# Mutations in a minibinder against UDP-N-acetylglucosamine 2-epimerase

The target was a gammaproteobacterial UDP-N-acetylglucosamine 2-epimerase, represented by this sequence: MRRYLFAQKAVAPAGELPDEFILATLHRAENTDSPERLANIVNALNQLHQTLAPIVLPLHPRTRKLIAEQGLELNVHLTDPVGYFEMVWLLDHCQLVLTDSGGVQKEAF

Its site comprised a strand edge, a neighbouring helix and flanking loops. The 94-residue binder began as: QKKRRPIVIQFDGDGPTPFNINLNEDGERSLSYVDGEVTEDGKLLRNATYYKDGKKVEKKYEFDAKISDDMSEKEKHEKSVDKLAEVLRDLMNQ

Structure prediction before any mutation:
Amino acid sequence: MRRYLFAQKAVAPAGELPDEFILATLHRAENTDSPERLANIVNALNQLHQTLAPIVLPLHPRTRKLIAEQGLELNVHLTDPVGYFEMVWLLDHCQLVLTDSGGVQKEAF
Amino acid sequence: QKKRRPIVIQFDGDGPTPFNINLNEDGERSLSYVDGEVTEDGKLLRNATYYKDGKKVEKKYEFDAKISDDMSEKEKHEKSVDKLAEVLRDLMNQ
């Protein structure tokens, strides 16, 4: 399956999105299972959301729970995890990608 | 013109955030950020390395961030991220 075919099938995620946004992902256990690393990431995302551009962050419920358990607040535009075609859409329409993994590839998503 | 791709910044949560910026898929291209160096007079130095037209480009940023040892780690992180936002804004305009 070629990426151009997947881009033609891209589907905007359900719900309201900012007109212009940064796409963020947070997947690596090294970051989510380390309290210090997770706090640094959350604080940086909140600050960038306020000072640079709105951040859209699809986030697994497990990670959202870990953040809440540390007493941290994420003040960005959160969504539930999105499907493959929604991720392709987000990649095509964002201004910037902030990712904790080298696995965010524009060809695959 | 070929499609324009978003800048991809990889972070790992250590702190100040080292970043790689990948501007296209042509293999050996990567952007690496060396974490900021704080000088004796409180300046923050950051480097961005990226590829343009197949050639490596290095862009250096120097900020009068006034970071000092008596600041809390939270304050240092906030100042570092504030200057990161300035770097990212500049790179997004490239």

Binder residues 7–11 paired with the target strand at Val97 and Thr99, while a binder helix lay along the target from Asn40 to Leu52. All structures and binding outcomes here were computed rather than measured. Each candidate introduced mutations into the parent sequence, the best binder so far, and only improvements were carried forward.

## 1. K3R+I9M

K3R+I9M appeared to leave predicted binding unchanged. Binder Met9 lost packing against target Leu96 but kept the Leu98 contact and both backbone hydrogen bonds, which may have sufficed. Binder Arg3 only grazed target Asp92 and His93.

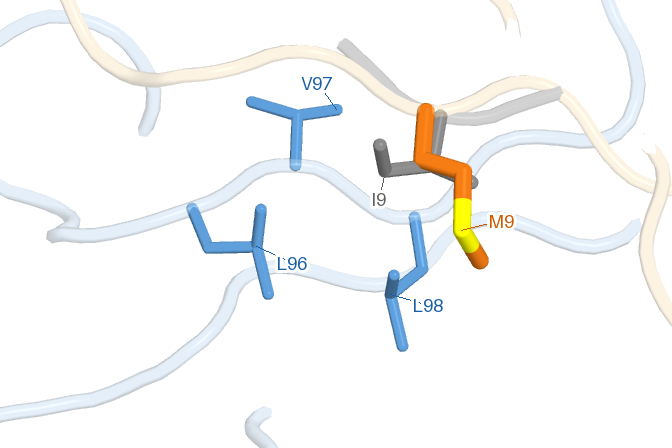
I9M is shown with the old side chain gray, the new one orange, and target Leu96, Val97 and Leu98 blue. These views use one predicted model apiece and draw its polar contacts as dashes; the description keeps to bonds found in a majority of the models.

## 2. I7A+E25T

I7A+E25T matched the parent sequence in the predictions. Binder Ala7 no longer reached target Leu96 but retained its backbone bond to Val97, and position 25 stayed off the interface. New packing against target Gln105 and Phe109 may have compensated.

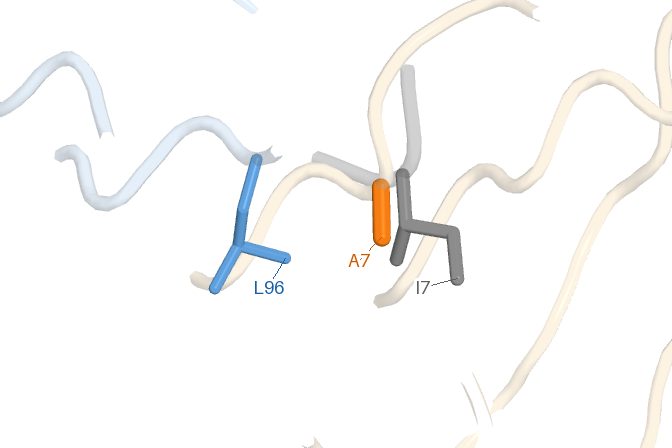
I7A is shown beside target Leu96.

## 3. K3S+P16I

The K3S+P16I variant kept its predicted affinity. Binder Ser3 made no stable contact, and Ile16 only brushed target Asn40. Binder Gly13 switched its hydrogen bond from target Asn40 to Arg37, whose salt bridge with binder Asp14 disappeared without evident cost.

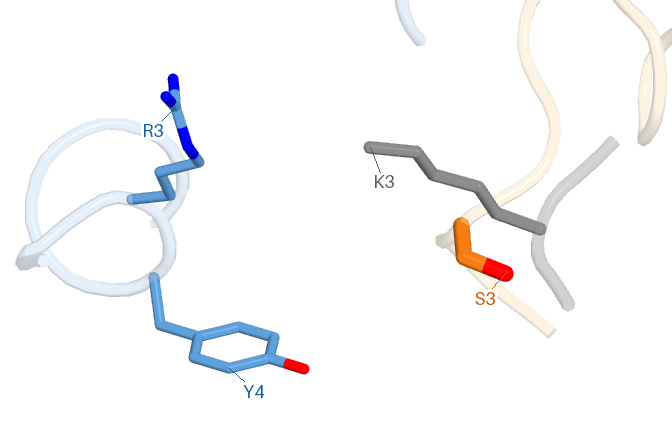
K3S is shown with the target's Arg3 and Tyr4.

## 4. Q10M

With Q10M, the modelled association seemed to hold. On the binder strand, methionine kept glutamine's contact with target Ser101 and added Gln105, but this flexible, less polar chain brought no net benefit.

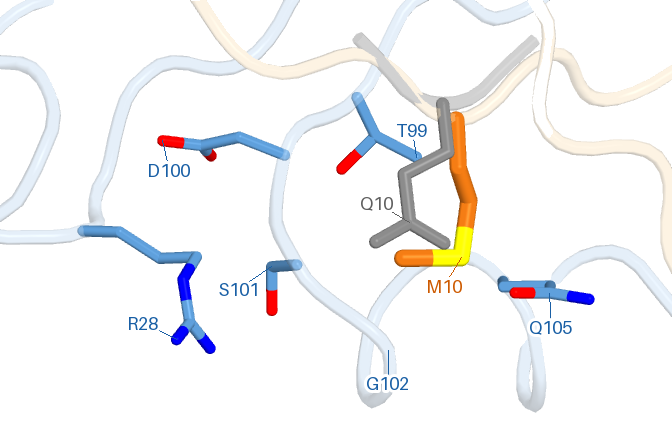
Q10M is shown with target Arg28, Thr99, Ser101 and Gln105.

## 5. G13L

The G13L interaction kept the computed strength of the parent sequence. This binder loop position exchanged a backbone bond to target Asn40 for packing against Asn40, Ile41 and Ala44, and the binder shifted. Added nonpolar contact may have balanced the lost bond.

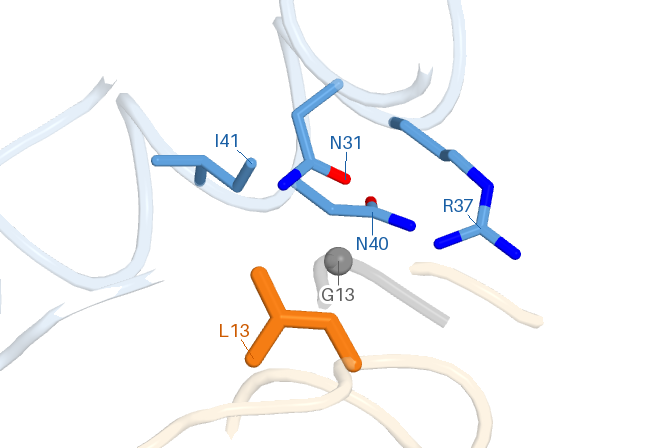
G13L is shown with target Asn31, Arg37, Asn40 and Ile41.

## 6. K3R+S68T

For K3R+S68T, predicted binding improved, and both mutations entered the parent sequence. Binder Arg3 formed a salt bridge with target Asp92, where lysine had made no lasting contact; position 68 remained off the interface. Arginine pairs well with carboxylates, but candidate 1 had included K3R without benefit, so neither mutation could be credited alone.

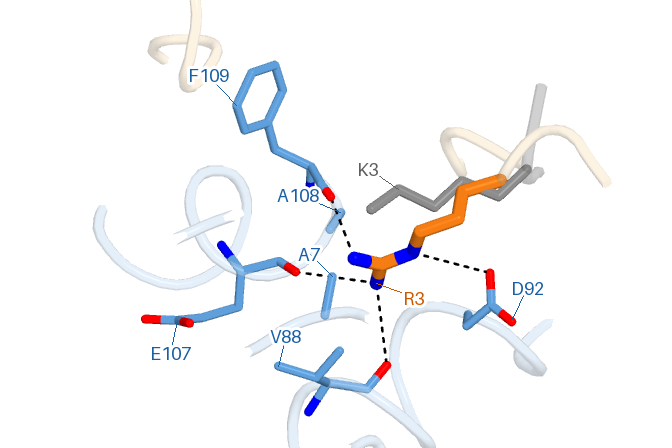
K3R is shown with target Asp92, Glu107 and Phe109, with the old binder overlaid on the new pose.

## 7. I7H+H77Q

I7H+H77Q appeared to have no effect on computed binding. Binder His7 lost packing against target Leu96 while preserving the backbone bond to Val97. On the binder helix, Gln77 traded contact with target Ala44 for packing against Asn40 and a hydrogen bond to its backbone.

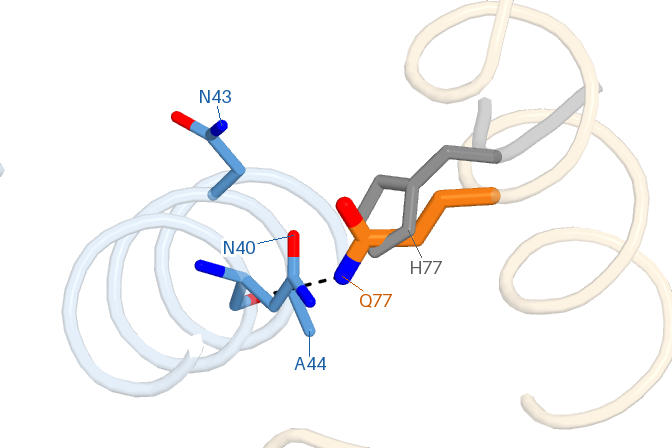
H77Q is shown with target Asn40, Asn43 and Ala44.

## 8. N22L+M92S

N22L+M92S underperformed the parent sequence in the predictions. Binder Met92 had rested against target Ile22, Leu52, Gln95 and Leu96, whereas the short, polar serine held none of these contacts. Binder Leu88 also lost target Leu48. Uncovering this largely hydrophobic patch probably outweighed the new contact between binder Leu22 and target Gln105.

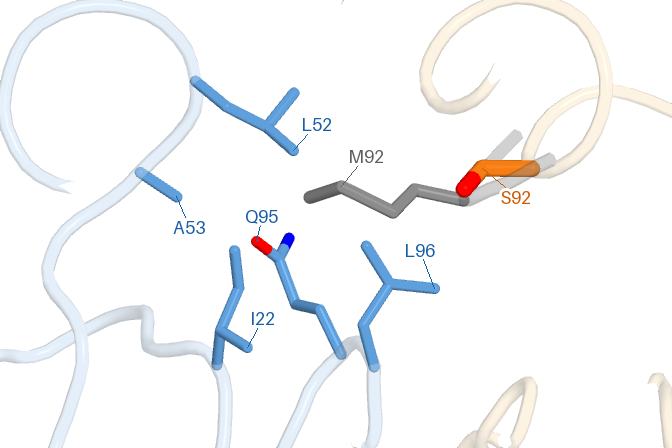
M92S is shown with target Ile22, Leu52, Gln95 and Leu96.

## 9. P6A+H77I+L88N

The P6A+H77I+L88N variant lost much of its predicted affinity and could not be placed reliably on the target. Previously, binder Pro6 had contacted target Cys94 and Val97, binder His77 target Ala44, and binder Leu88 target Leu48, Leu52 and Leu96. A polar asparagine among those leucines was a plausible cause, although it was not tested alone.

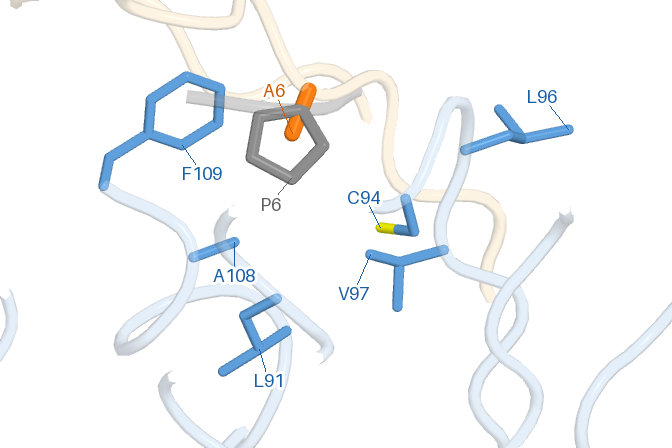
P6A is shown with target Cys94, Leu96 and Val97.

## 10. E25K

With E25K, the predicted association seemed to hold. Neither charge at this binder loop position engaged the target steadily. The binder shifted, its His77 gaining a bond to the backbone of target Asn40 and its Phe11 losing target Leu26.

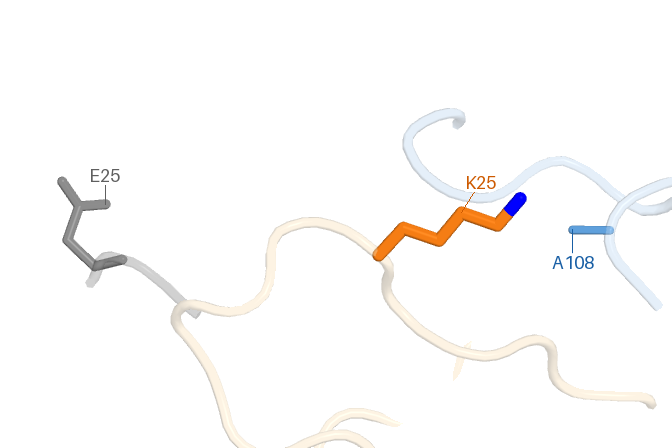
E25K is shown with target Ala108, with the old binder overlaid on the new pose.

## 11. I7V

The I7V interaction lost computed strength against the parent sequence. Valine retained isoleucine's packing against target Leu96 and backbone bond to Val97. Binder Phe11 lost target Leu26, but that had been harmless in candidate 10, so the contacts did not explain the decline.

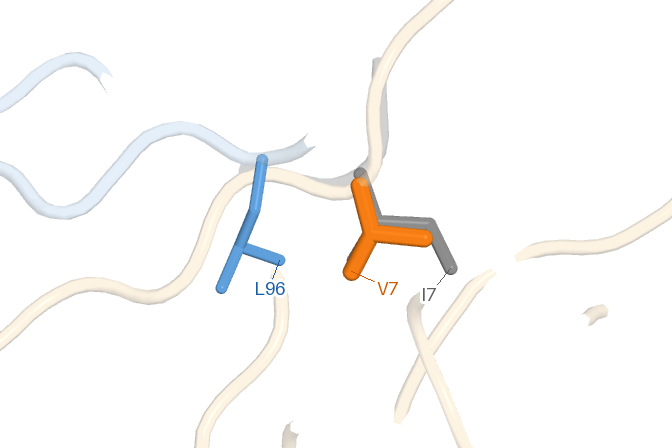
I7V is shown beside target Leu96.

## 12. Q10Y

For Q10Y, predicted binding improved, and the mutation was carried forward. Binder Gln10 had only skimmed target residues 99–102, whereas tyrosine packed against Thr99, Ser101 and Gly102. Its broad, rigid ring probably covered the end of the target strand better than glutamine or the methionine of candidate 4.

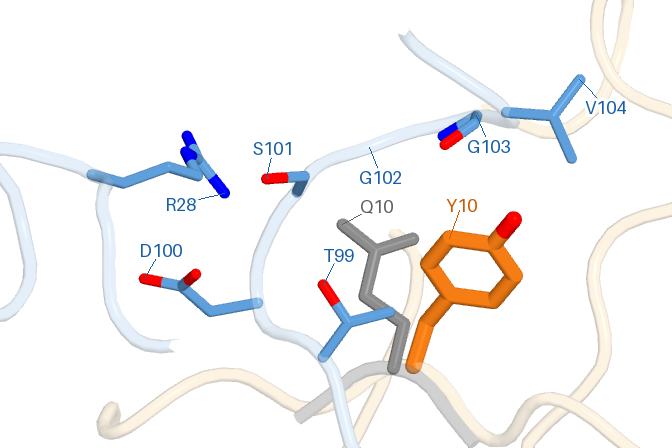
Q10Y is shown with target Arg28, Thr99, Asp100, Ser101 and Gly102.

## 13. P18L+I21R+H77Q

P18L+I21R+H77Q appeared to improve modelled binding, and all three joined the parent sequence. Binder Leu18 kept proline's contacts with target Asn40 and Ala44 but lost Ile41, while binder position 21 stayed unengaged. Binder Gln77 replaced packing against target Asn43 and Ala44 with a hydrogen bond to the Asn40 backbone. An amide suits such bonding, but H77Q had also featured in the neutral candidate 7, leaving the source of the gain unresolved.

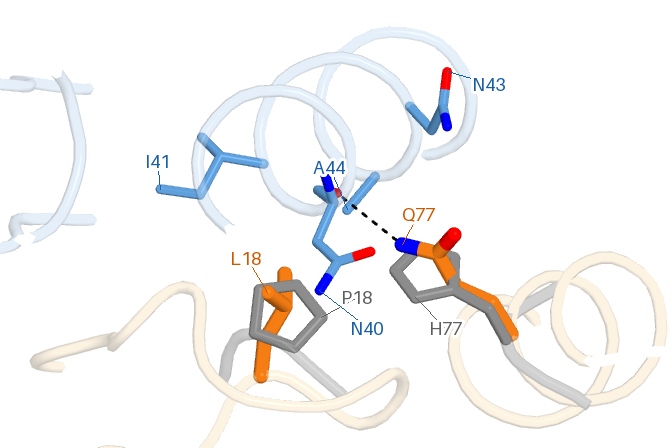
H77Q and P18L are shown with target Asn40, Ile41, Asn43 and Ala44.

## 14. V81L+A85G

V81L+A85G fell far below the parent sequence in the predictions. Binder Leu81 kept valine's contacts with target Ala44 and Gln47 but lost Leu48, and binder Leu88 lost target Leu98. Binder position 85 touched the target only lightly before and after. Leucine may have fitted poorly, or glycine may have destabilized the binder helix.

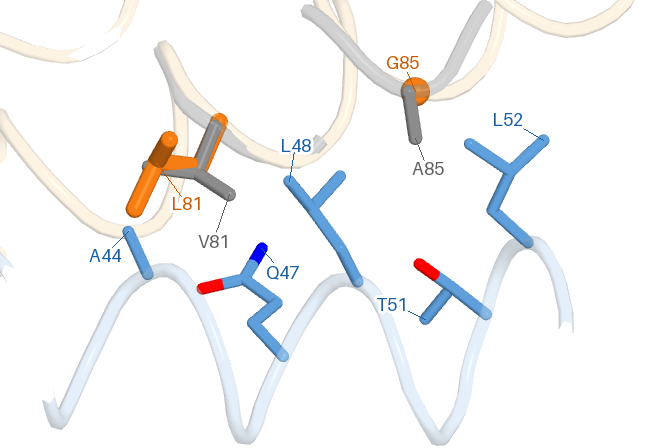
V81L and A85G are shown with target Ala44, Gln47, Leu48, Thr51 and Leu52.

## 15. Y10P+D14Q+K74L

The Y10P+D14Q+K74L variant suffered a large loss of predicted affinity. In the parent sequence, binder Tyr10 had hydrogen-bonded to target Arg28 and the Asp100 backbone; proline instead met target Ile41 in a shifted complex. Binder Gln14 lost the salt bridge to target Arg37, and binder Leu74 merely grazed target Asn43. Proline, which lacks a backbone amide hydrogen, may also have distorted the binder strand.

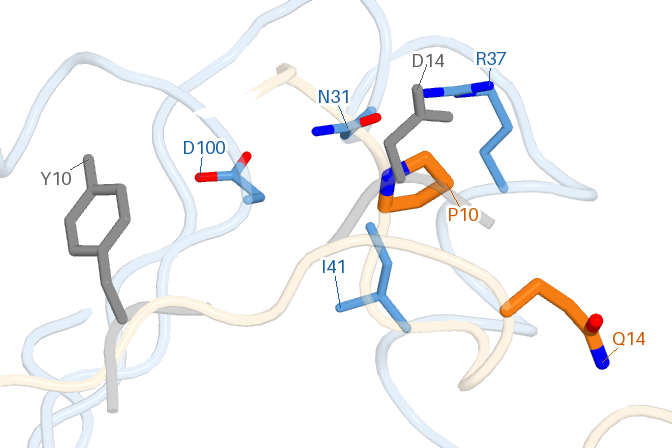
Y10P and D14Q are shown with target Asn31, Arg37, Ile41 and Asp100, with the old binder overlaid on the new pose.

## 16. D14Y+R89W

With D14Y+R89W, the modelled association seemed to deteriorate sharply, and no dependable arrangement emerged. Binder Asp14 had paired with target Arg37, while binder Arg89 had bonded to the backbone of target Thr51 and packed against Leu52. Bulky aromatics probably could not replace these polar interactions, although their separate effects were unknown.

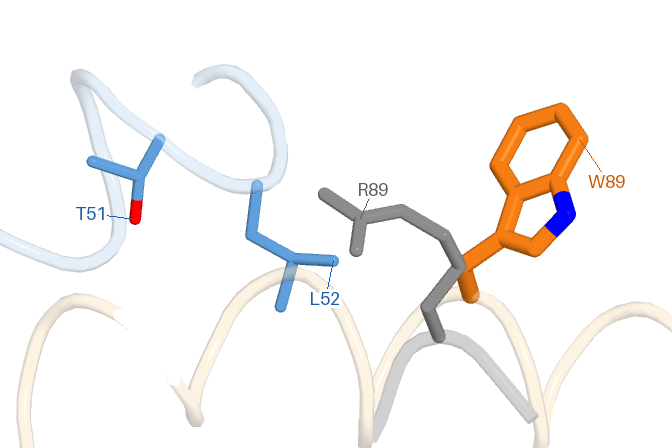
R89W is shown with target Thr51 and Leu52, with the variant overlaid on the earlier design's pose.

## 17. R3S+Y10S+G13P

The R3S+Y10S+G13P interaction was predicted to be far weaker than that of the parent sequence. Binder Ser10 lost tyrosine's hydrogen bonds and close packing, while Pro13 traded glycine's backbone bonds to target Asn31 and Asn40 for contact with Arg37. The binder shifted, and its Leu88 lost target Leu48 and Leu98. Binder Arg3 already lacked a stable contact, making the other two mutations likelier causes.

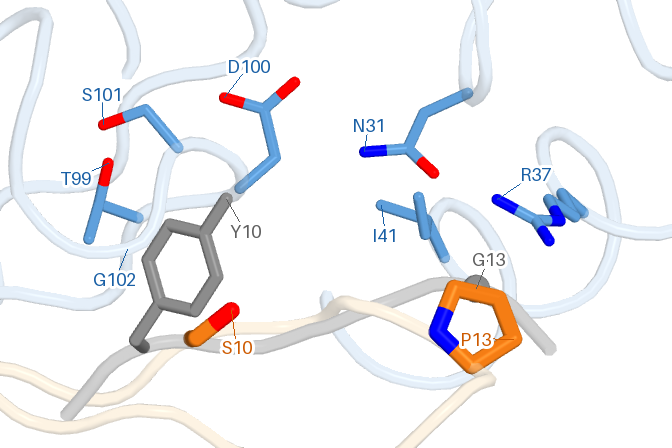
Y10S and G13P are shown with target Asn31, Arg37, Thr99, Asp100 and Gly102.

## Final design and target preferences

The best design was candidate 13, carrying K3R+Q10Y+P18L+I21R+S68T+H77Q. It had a confidently modelled interface and far outperformed the starting binder in the predictions. Its sequence was: QKRRRPIVIYFDGDGPTLFNRNLNEDGERSLSYVDGEVTEDGKLLRNATYYKDGKKVEKKYEFDAKITDDMSEKEKQEKSVDKLAEVLRDLMNQ

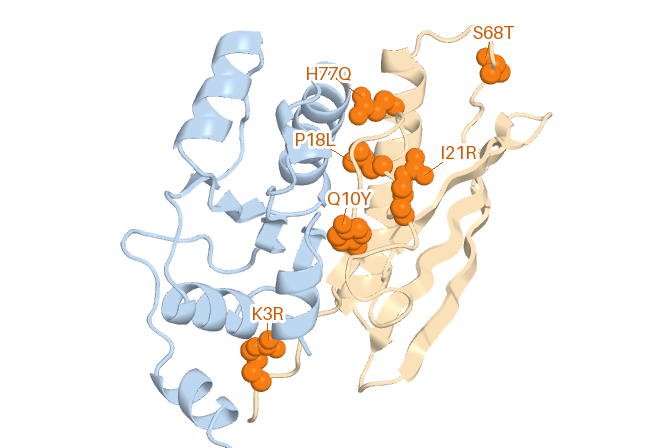
The final complex is shown with the target pale blue, the binder pale orange, and side chains differing from the start as orange spheres.

The predictions favored a binder that paired its backbone at positions 7, 9 and 11 with target Val97 and Thr99. Along this segment, they favored hydrophobic side chains at 9 and 11 against target Leu98, and tyrosine at 10, the only mutation to improve the design alone. In the following binder loop, Asp12 and Asp14 complemented target Arg37, while Gly13 offered backbone bonds. On the binder helix, nonpolar Val81, Leu88 and Met92 covered the target's Leu48, Leu52 and Leu96 patch, flanked by binder Gln77 and Arg89 as hydrogen-bond donors.

The predictions disfavored valine at binder position 7, although alanine and histidine were tolerated in combinations. They also disfavored sets of mutations that included small polar residues at 88 or 92, proline or serine at 10, proline at 13, leucine at 81 with glycine at 85, or aromatics at both 14 and 89.